Biochemist: The target is an archaeal HEAT repeat domain-containing protein.

Target sequence: MNKADAKNLLLEEMEEAFYRKDVEYFKALLKHEDFDIRARAVCILVEIAEGEDAVEPICDVLLNDPNALVRHEAAFSLGQMGYAKAVDALISAMLKDDSPFVRHEAAIALGVIGSESARRALIQALNDESKEVRESAEIALVNLDYLAYSRQKGSSSVNSRFARLTGG

Starting binder: MSLKQTLRGDRYYLSVLNFVKWAYKHGRPVEEEVIEYVREMGENPEDYSEEVRELLYEVLEYIER

Here is the predicted structure of the unmutated complex.
Amino acid sequence: MNKADAKNLLLEEMEEAFYRKDVEYFKALLKHEDFDIRARAVCILVEIAEGEDAVEPICDVLLNDPNALVRHEAAFSLGQMGYAKAVDALISAMLKDDSPFVRHEAAIALGVIGSESARRALIQALNDESKEVRESAEIALVNLDYLAYSRQKGSSSVNSRFARLTGG
Amino acid sequence: MSLKQTLRGDRYYLSVLNFVKWAYKHGRPVEEEVIEYVREMGENPEDYSEEVRELLYEVLEYIER
């Protein structure tokens, strides 16, 4: 059986596991040798995992995956999930990842989550060598300011979604 | 065209291709395994939707310079 046939069989298995919502199956695929399988597993976990169940495994991918595309997908997915549990990993990625793609996506994700605890790190990111990272950090800080203003007016139910709708 | 390669639809393929396009437009490195993945997509472009193929051809131009 050649590589293309083996990969097609795996994708069939993944589709069936997706319909079963088999979270543990996809968590195991986060360790697969092929980067595209790891990235697909991250995306699928966001859709099928309940609550914070996938947050910690995806944070591990963000910090440790050797492939920048996979780490980028992890940062995006953590922002999409929106849990404060991801904030420390996203701060580390924003400040330390070698790839500006990962750093800027982590900044966006921090803005989407909207945790005040990210503010100092976002201010540091305003000095990043990448224009994209600096711009993402600026937008994230604007969202934190909006959320802080809203809390003063008692509008705490407005989480971080507003920043994603206005971001480009 | 293999339906198995469209798991989660076009969104995944467009994400990969947009990542590579962005990297090339900004002069940033892309891992060789990702470049090779895109080249392999180019060997069977009929496996992909028209939207994916259009972006694929654009990205392949960036890879070839």
């Amino acid at each position: 059986m050649n590589k293309a046939d083996a990969k097609n069989l795996l994708l069939e298995e993944m589709e069936e596991a997706f319909y079963r919502k088999d979270v543990e199956y996809f968590k195991a695929l986060l360790k697969h040798e092929d980067f595209d399988i790891r990235a697909r597993a991250v995306c699928i976990l966001v859709e099928i995992a309940e609550g914070e169940d996938a947050v910690e495994p995806i944070c591990d991918v963000l910090l440790n995956d050797p492939n920048a595309l996979v780490r980028h997908e992890a940062a995006f997915s953590l922002g999409q999930m929106g849990y404060a549990k991801a904030v420390d990993a996203l701060i580390s990625a924003m400040l330390k990842d070698d790839s500006p793609f990962v750093r800027h996506e982590a900044a966006i994700a921090l803005g989407v989550i909207g945790s005040e605890s990210a503010r100092r790190a976002l201010i540091q990111a305003l000095n990043d060598e990448s224009k994209e990272v600096r711009e993402s950090a600026e937008i994230a800080l604007v969202n934190l300011d909006y959320l802080a203003y809203s809390r003063q007016k008692g509008s705490s139910s407005v989480n971080s979604r507003f920043a994603r709708l206005t971001g480009g | 065209m293999s339906l198995k390669q469209t798991l989660r639809g076009d969104r995944y393929y467009l994400s990969v291709l947009n990542f590579v396009k962005w990297a090339y437009k900004h002069g940033r490195p892309v891992e060789e395994e990702v470049i090779e993945y895109v080249r392999e997509m180019g060997e069977n472009p009929e496996d992909y939707s028209e939207e994916v193929r259009e972006l694929l051809y654009e990205v392949l131009e960036y890879i070839e310079r």

Structural biologist: All structures and binding effects here are computed estimates, untested by experiment.

Biochemist: The first design makes binder edits A23I and E31N. In helix 2, A23 touches target F101; loop residue E31 contacts target N67 and hydrogen-bonds to the A68 backbone. What happens?

Structural biologist: It is far inferior to the start by the score. No reliable pose emerges, so neither edit can be singled out.

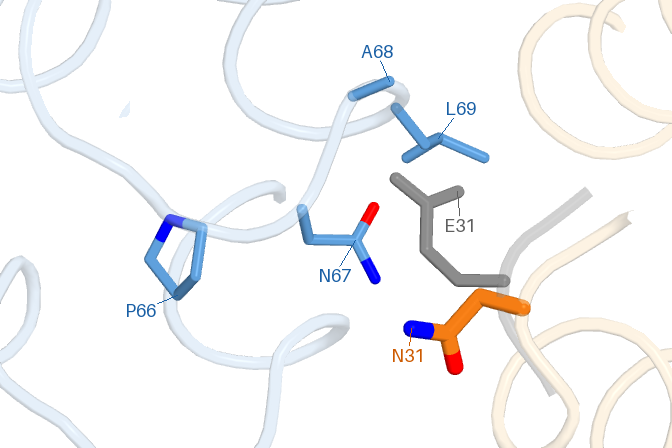
Binder edit E31N near target P66, N67, A68 and L69, with the old side chain gray, the new orange and target residues blue. Dashes in these pictures mark polar contacts in a single prediction; some don't hold up in repeat predictions, and the text doesn't count them.

Biochemist: What about Q5N with V34Y? Q5 has no lasting target contact, while V34, in helix 3, rests against target F35.

Structural biologist: Binding is predicted to weaken greatly. The pose is again uncertain, though tyrosine may be too bulky for valine's place.

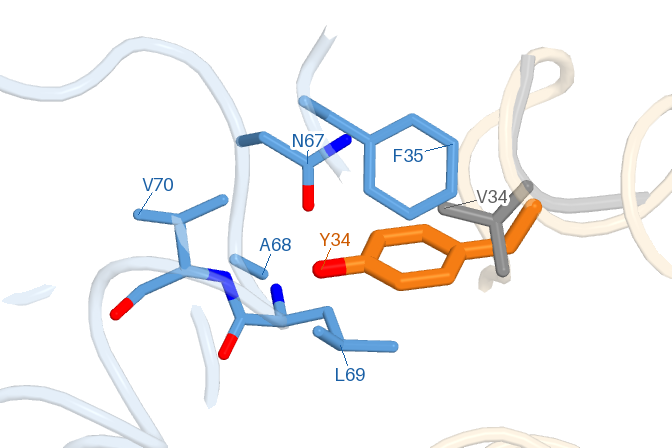
V34Y, overlaid on the earlier pose, near target F35, N67 and L69.

Biochemist: Next come K4F and Y37L. K4, in helix 1, pairs with target E12; Y37, in helix 3, lies against target F35 and D36.

Structural biologist: The score is essentially unchanged, so the start remains the incumbent. Position 4 loses its salt bridge and binder L7 its backbone hydrogen bond to target R40, but leucine keeps tyrosine's partners. That salt bridge looks dispensable.

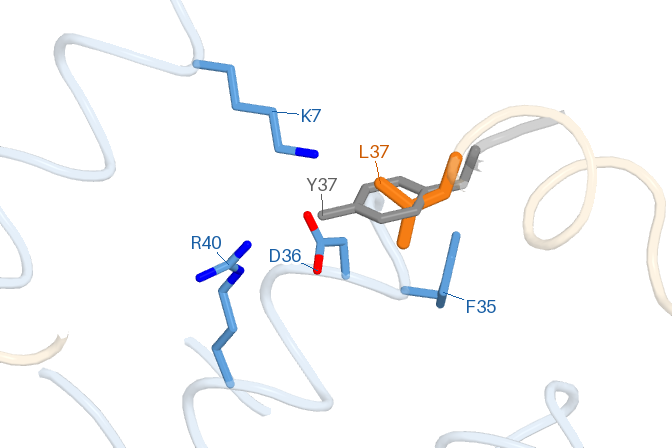
Y37L beside target F35, D36 and R40.

Biochemist: And Y37H with E33K? Binder E33, also in helix 3, touches target F35 and hydrogen-bonds to N67.

Structural biologist: This is expected to reduce affinity. Both new residues touch only F35, and despite new hydrogen bonds elsewhere, binder L7 and E31 lose those to target R40 and A68. Lysine cannot accept a hydrogen bond as glutamate does, which may contribute.

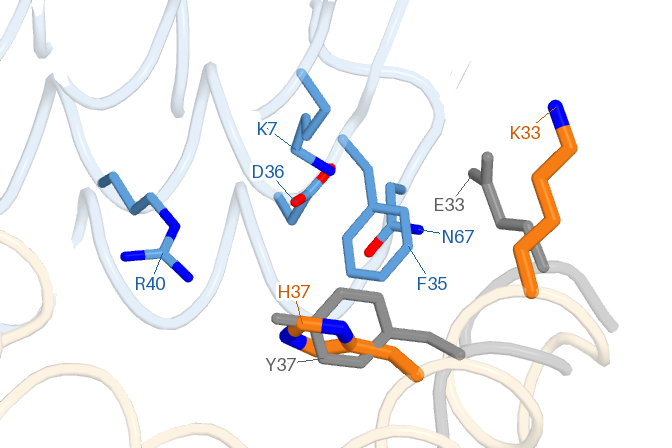
Y37H and E33K with target F35, D36, R40 and N67.

Biochemist: Now F19Y and W22F, in helix 2. F19 contacts target A68, L69 and F101; W22 contacts target F101 and E132.

Structural biologist: The pair is predicted to stabilize the complex and becomes the incumbent. Y19 keeps the same neighbors, F22 adds target P100, and binder R28 trades a salt bridge to target E129 for a hydrogen bond to the D98 backbone. The smaller ring may fit this largely nonpolar patch better, but either edit could be responsible.

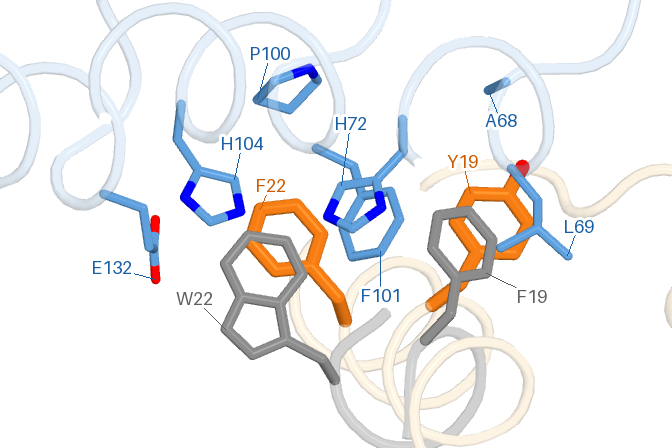
F19Y and W22F among target A68, L69, P100, F101 and E132.

Biochemist: On that background, how do R8N and V34Y fare? R8, in helix 1, forms a salt bridge with target E15, and V34 meets target F35.

Structural biologist: Far worse by the score. N8 only grazes target R40, C43 and I44. Y34 adds target L69 and a hydrogen bond to N67, but binder V16, H26 and E31 lose contacts. Tyrosine may crowd its neighbors, while asparagine gives up the charge pairing.

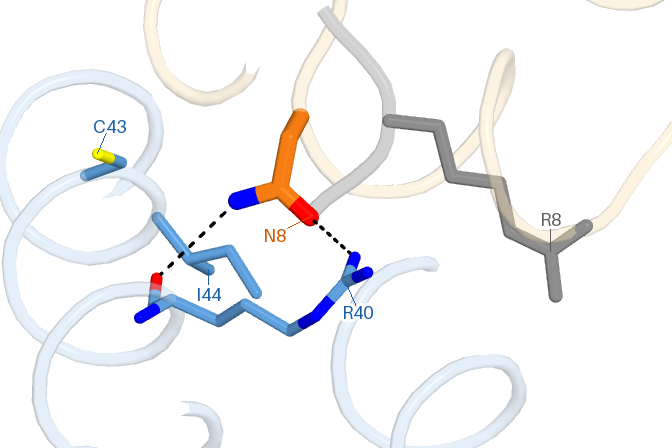
R8N near target R40, C43 and I44, with the old binder overlaid on the new pose.

Biochemist: Take R8Q with Y37A. R8 pairs with target E15, and the incumbent's Y37 hydrogen-bonds to target D36 and R40 besides touching F35.

Structural biologist: A large loss of affinity is expected. Q8 just brushes target R40, A37 retains only F35, and binder Y12 loses its hydrogen bond to D36. Removing both a charge and a large side chain probably leaves too little anchoring.

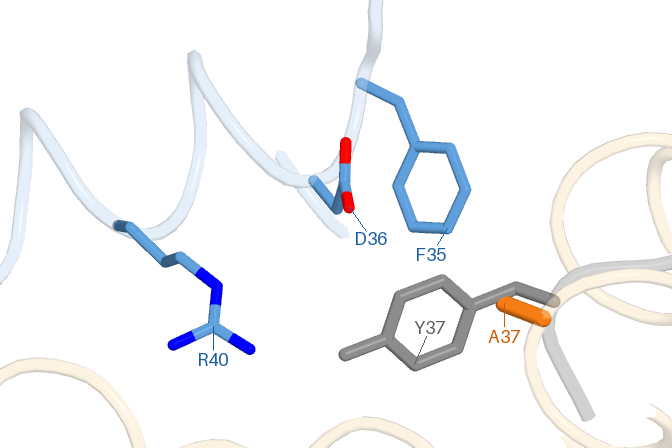
Y37A beside target F35, D36 and R40.

Biochemist: What if Y37V, at that same site, accompanies M1R? The terminal M1 touches target E47.

Structural biologist: That is predicted to destabilize the complex severely. R1 gains a salt bridge to E47, but V37 reaches only F35, and binder Y12, H26 and R28 lose hydrogen bonds. Reach may matter at 37, since only tyrosine and leucine also contact target D36.

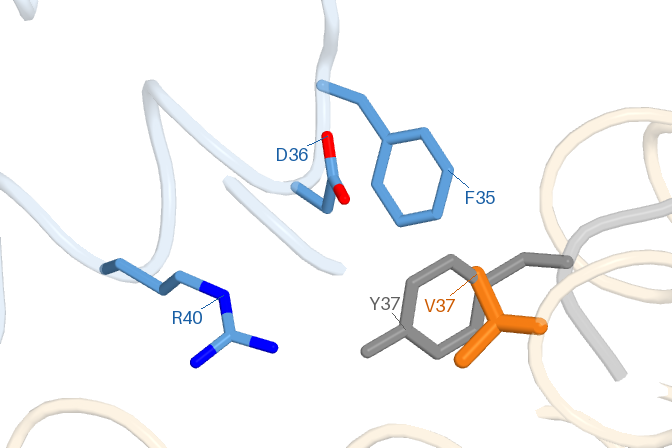
Y37V near target F35, D36 and R40.

Biochemist: Next are Y12L and R28E. Y12, in helix 2, contacts target D36, A39 and R40, hydrogen-bonding to D36. Loop residue R28 touches target P100 and has a salt bridge and hydrogen bond with D98.

Structural biologist: This design is superior by the score, and both edits enter the incumbent. L12 lies against D36 and R40, and E28 keeps only P100. Binder Y37 also loses its hydrogen bond to D36, so the contacts do not explain the gain.

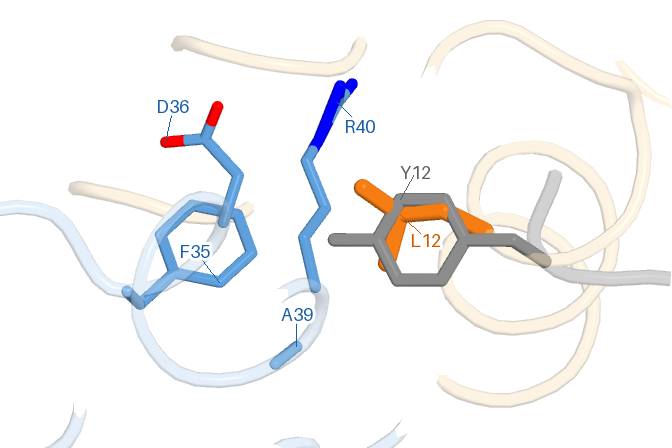
Y12L with target F35, D36, A39 and R40.

Biochemist: Suppose L12Y returns tyrosine to the spot by target D36 and R40, together with T6I. T6, in helix 1, touches target C43.

Structural biologist: Binding is predicted to weaken. I6 shifts to target F18, and both Y12 and binder Y37 regain hydrogen bonds to D36. Those bonds may not repay the cost of stripping water from aspartate, although T6I confounds the comparison.

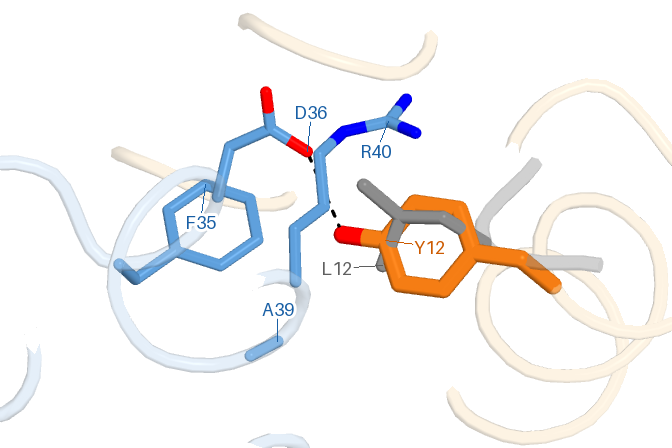
L12Y beside target D36, A39 and R40.

Biochemist: And L12M at that spot, with F22V? F22 contacts target P100, F101 and E132.

Structural biologist: The design is inferior by the score. M12 exchanges target D36 for A39, V22 makes no steady contact, and binder R11 and H26 lose packing against target F76 and E132. Valine is probably too short to replace the ring.

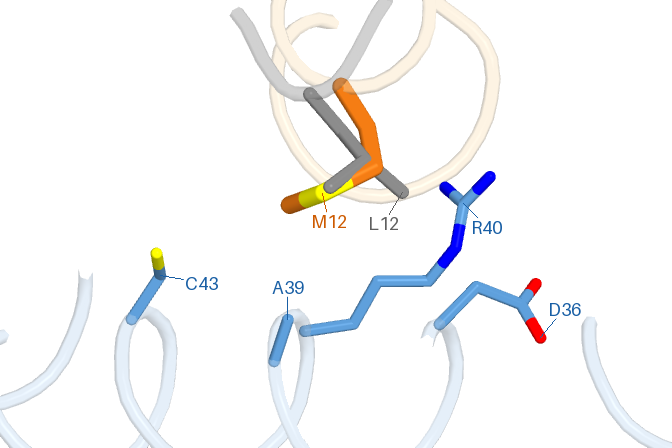
L12M among target D36, A39, R40 and C43.

Biochemist: Y19F and F22W restore the starting aromatics. Y19 currently meets target A68, L69 and F101, and F22 meets P100, F101 and E132.

Structural biologist: The reversal is expected to reduce affinity. F19 keeps its neighbors, while W22 touches P100 and F101 but not E132. The Y19 and F22 pair is thus favored on two backgrounds, though their separate contributions remain unresolved.

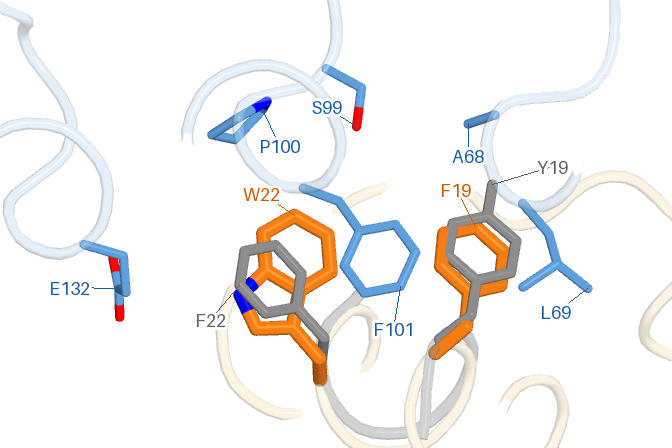
F22W and Y19F with target A68, L69, P100, F101 and E132.

Biochemist: How about L3Q with F22I? L3, in helix 1, leans on target F18, and F22 covers the patch around target F101.

Structural biologist: They are predicted to destabilize the complex. Q3 merely skims target E47, I22 hardly reaches F101, and binder H26 loses packing against target E132. A branched side chain seems a poor substitute for the flat ring.

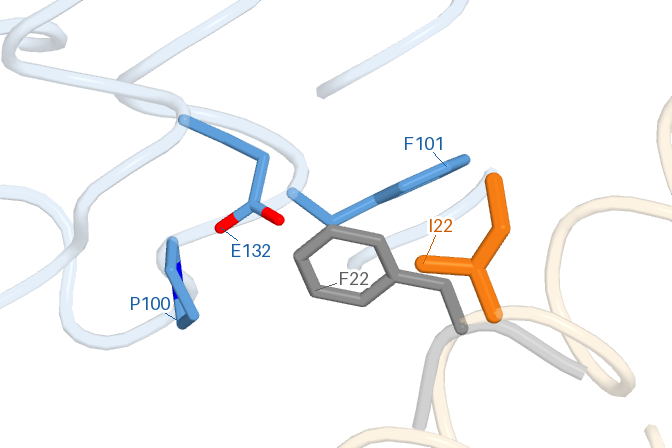
F22I near target P100, F101 and E132.

Biochemist: Then L3A and E28L, where the old residues touch target F18 and P100, respectively?

Structural biologist: Predicted affinity is about level, and the incumbent stays. Both contacts survive, and binder V16 picks up target F35. Apparently position 3 needs little bulk and position 28 needs no negative charge.

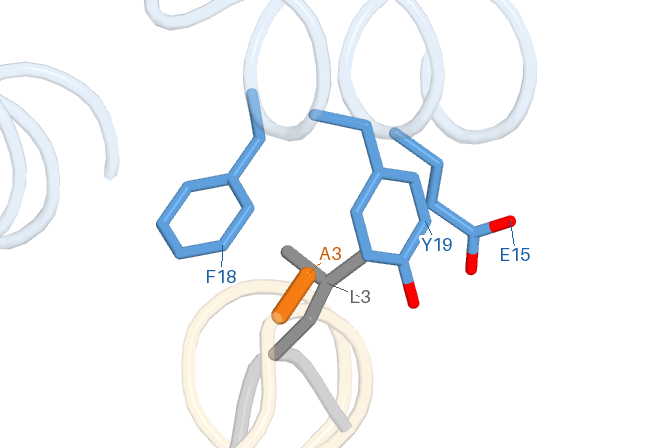
L3A beside target E15, F18 and Y19.

Biochemist: Consider F22V with E28V. Both current residues touch target P100, and F22 also meets F101 and E132.

Structural biologist: Weaker binding is predicted. Neither valine holds a steady contact, and binder H26 again loses packing against E132. Both seem too short to reach the target.

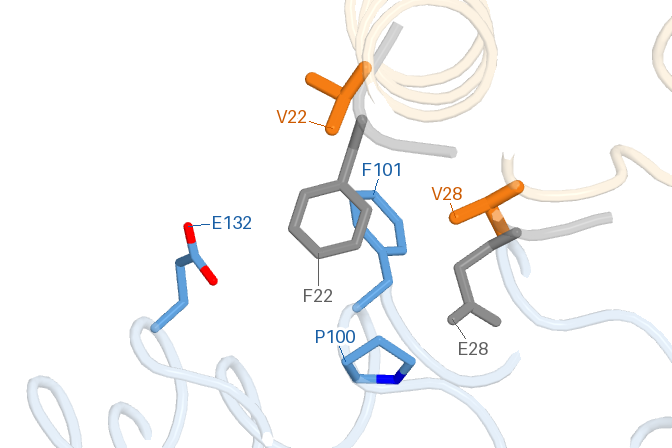
F22V and E28V near target P100, F101 and E132.

Biochemist: What of F22Y, at that same patch, with E31D? E31 touches target N67 and hydrogen-bonds to the A68 backbone.

Structural biologist: By the score, it is inferior. D31 preserves those interactions, while Y22 keeps target F101 and E132 but loses P100. The hydroxyl may displace the ring, though the shorter acid could also contribute.

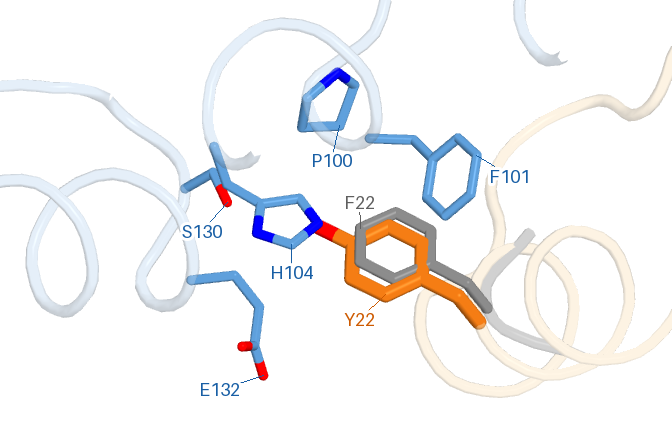
F22Y with target P100, F101 and E132.

Biochemist: Now T6I with S15R. T6 touches target C43, and S15, in helix 2, hydrogen-bonds to target E73.

Structural biologist: Predicted stability is about the same, so neither is adopted. I6 contacts target I44 and makes a backbone hydrogen bond with R40. R15 lies along target L69, hydrogen-bonds to H72 and forms a salt bridge with E73. Desolvating and immobilizing arginine may offset those additions.

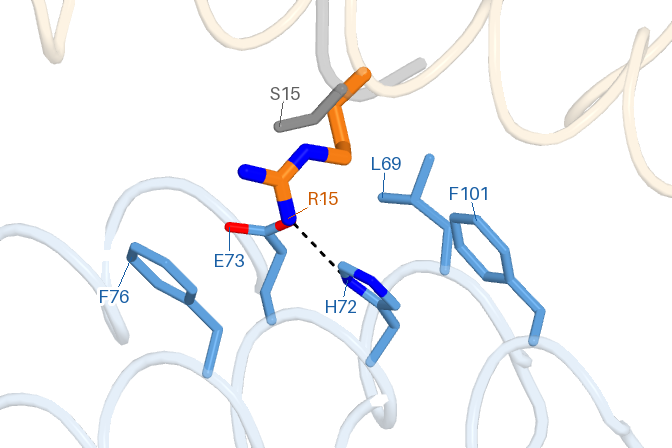
S15R among target L69, H72 and E73.

Biochemist: And R11Q with E33A? R11, in helix 2, pairs with target E73 and lies against F76. Binder E33 touches target F35 and hydrogen-bonds to N67.

Structural biologist: Affinity is expected to fall sharply. Q11 has no persistent contact, and A33 keeps only F35. Losing both polar anchors is the likely cause, with their shares unknown.

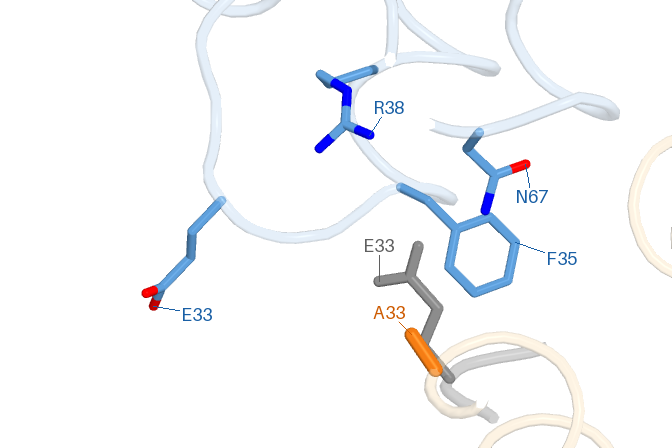
Binder edit E33A near target E33, F35, R38 and N67.

Biochemist: Which design is best overall?

Structural biologist: The incumbent carrying Y12L, F19Y, W22F and R28E. It is far superior to the start by the score, with a confidently modeled interface.

Final binder: MSLKQTLRGDRLYLSVLNYVKFAYKHGEPVEEEVIEYVREMGENPEDYSEEVRELLYEVLEYIER

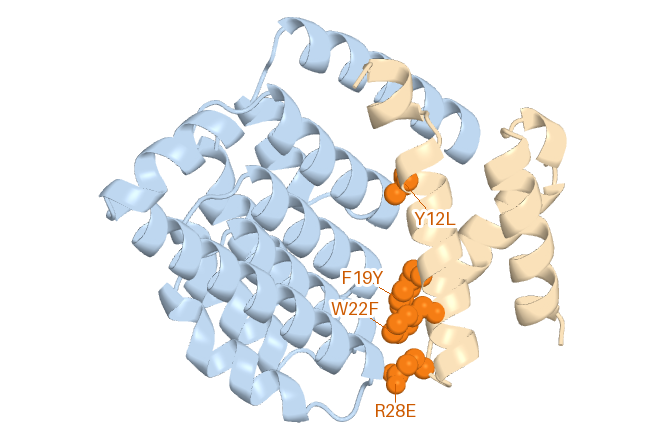
The final complex, with the target pale blue, the binder pale orange and side chains differing from the start as orange spheres.

Biochemist: So what does this target want from a binder?

Structural biologist: With the caveat that every edit came paired, the predictions favor binder Y19 and F22 over the target patch formed by A68, L69, P100 and F101, and leucine at 12 against target D36 and R40. They favor keeping a compact valine at 34 and a long side chain at 37, tyrosine or perhaps leucine, against target F35.

Polar anchors accompany that packing: binder R8 and R11 face target E15 and E73, while binder E31 and E33 hydrogen-bond to target A68 and N67. Binder L7, V16 and H26 also contact the target but are never varied. Positions 3, 4, 15 and 28 tolerate some substitutions.

The predictions argue against replacing F22 with branched or larger side chains, putting tyrosine at 34, shrinking 37 to alanine or valine, or neutralizing R8 and R11. Extra hydrogen bonds and salt bridges alone do not reliably improve predicted binding.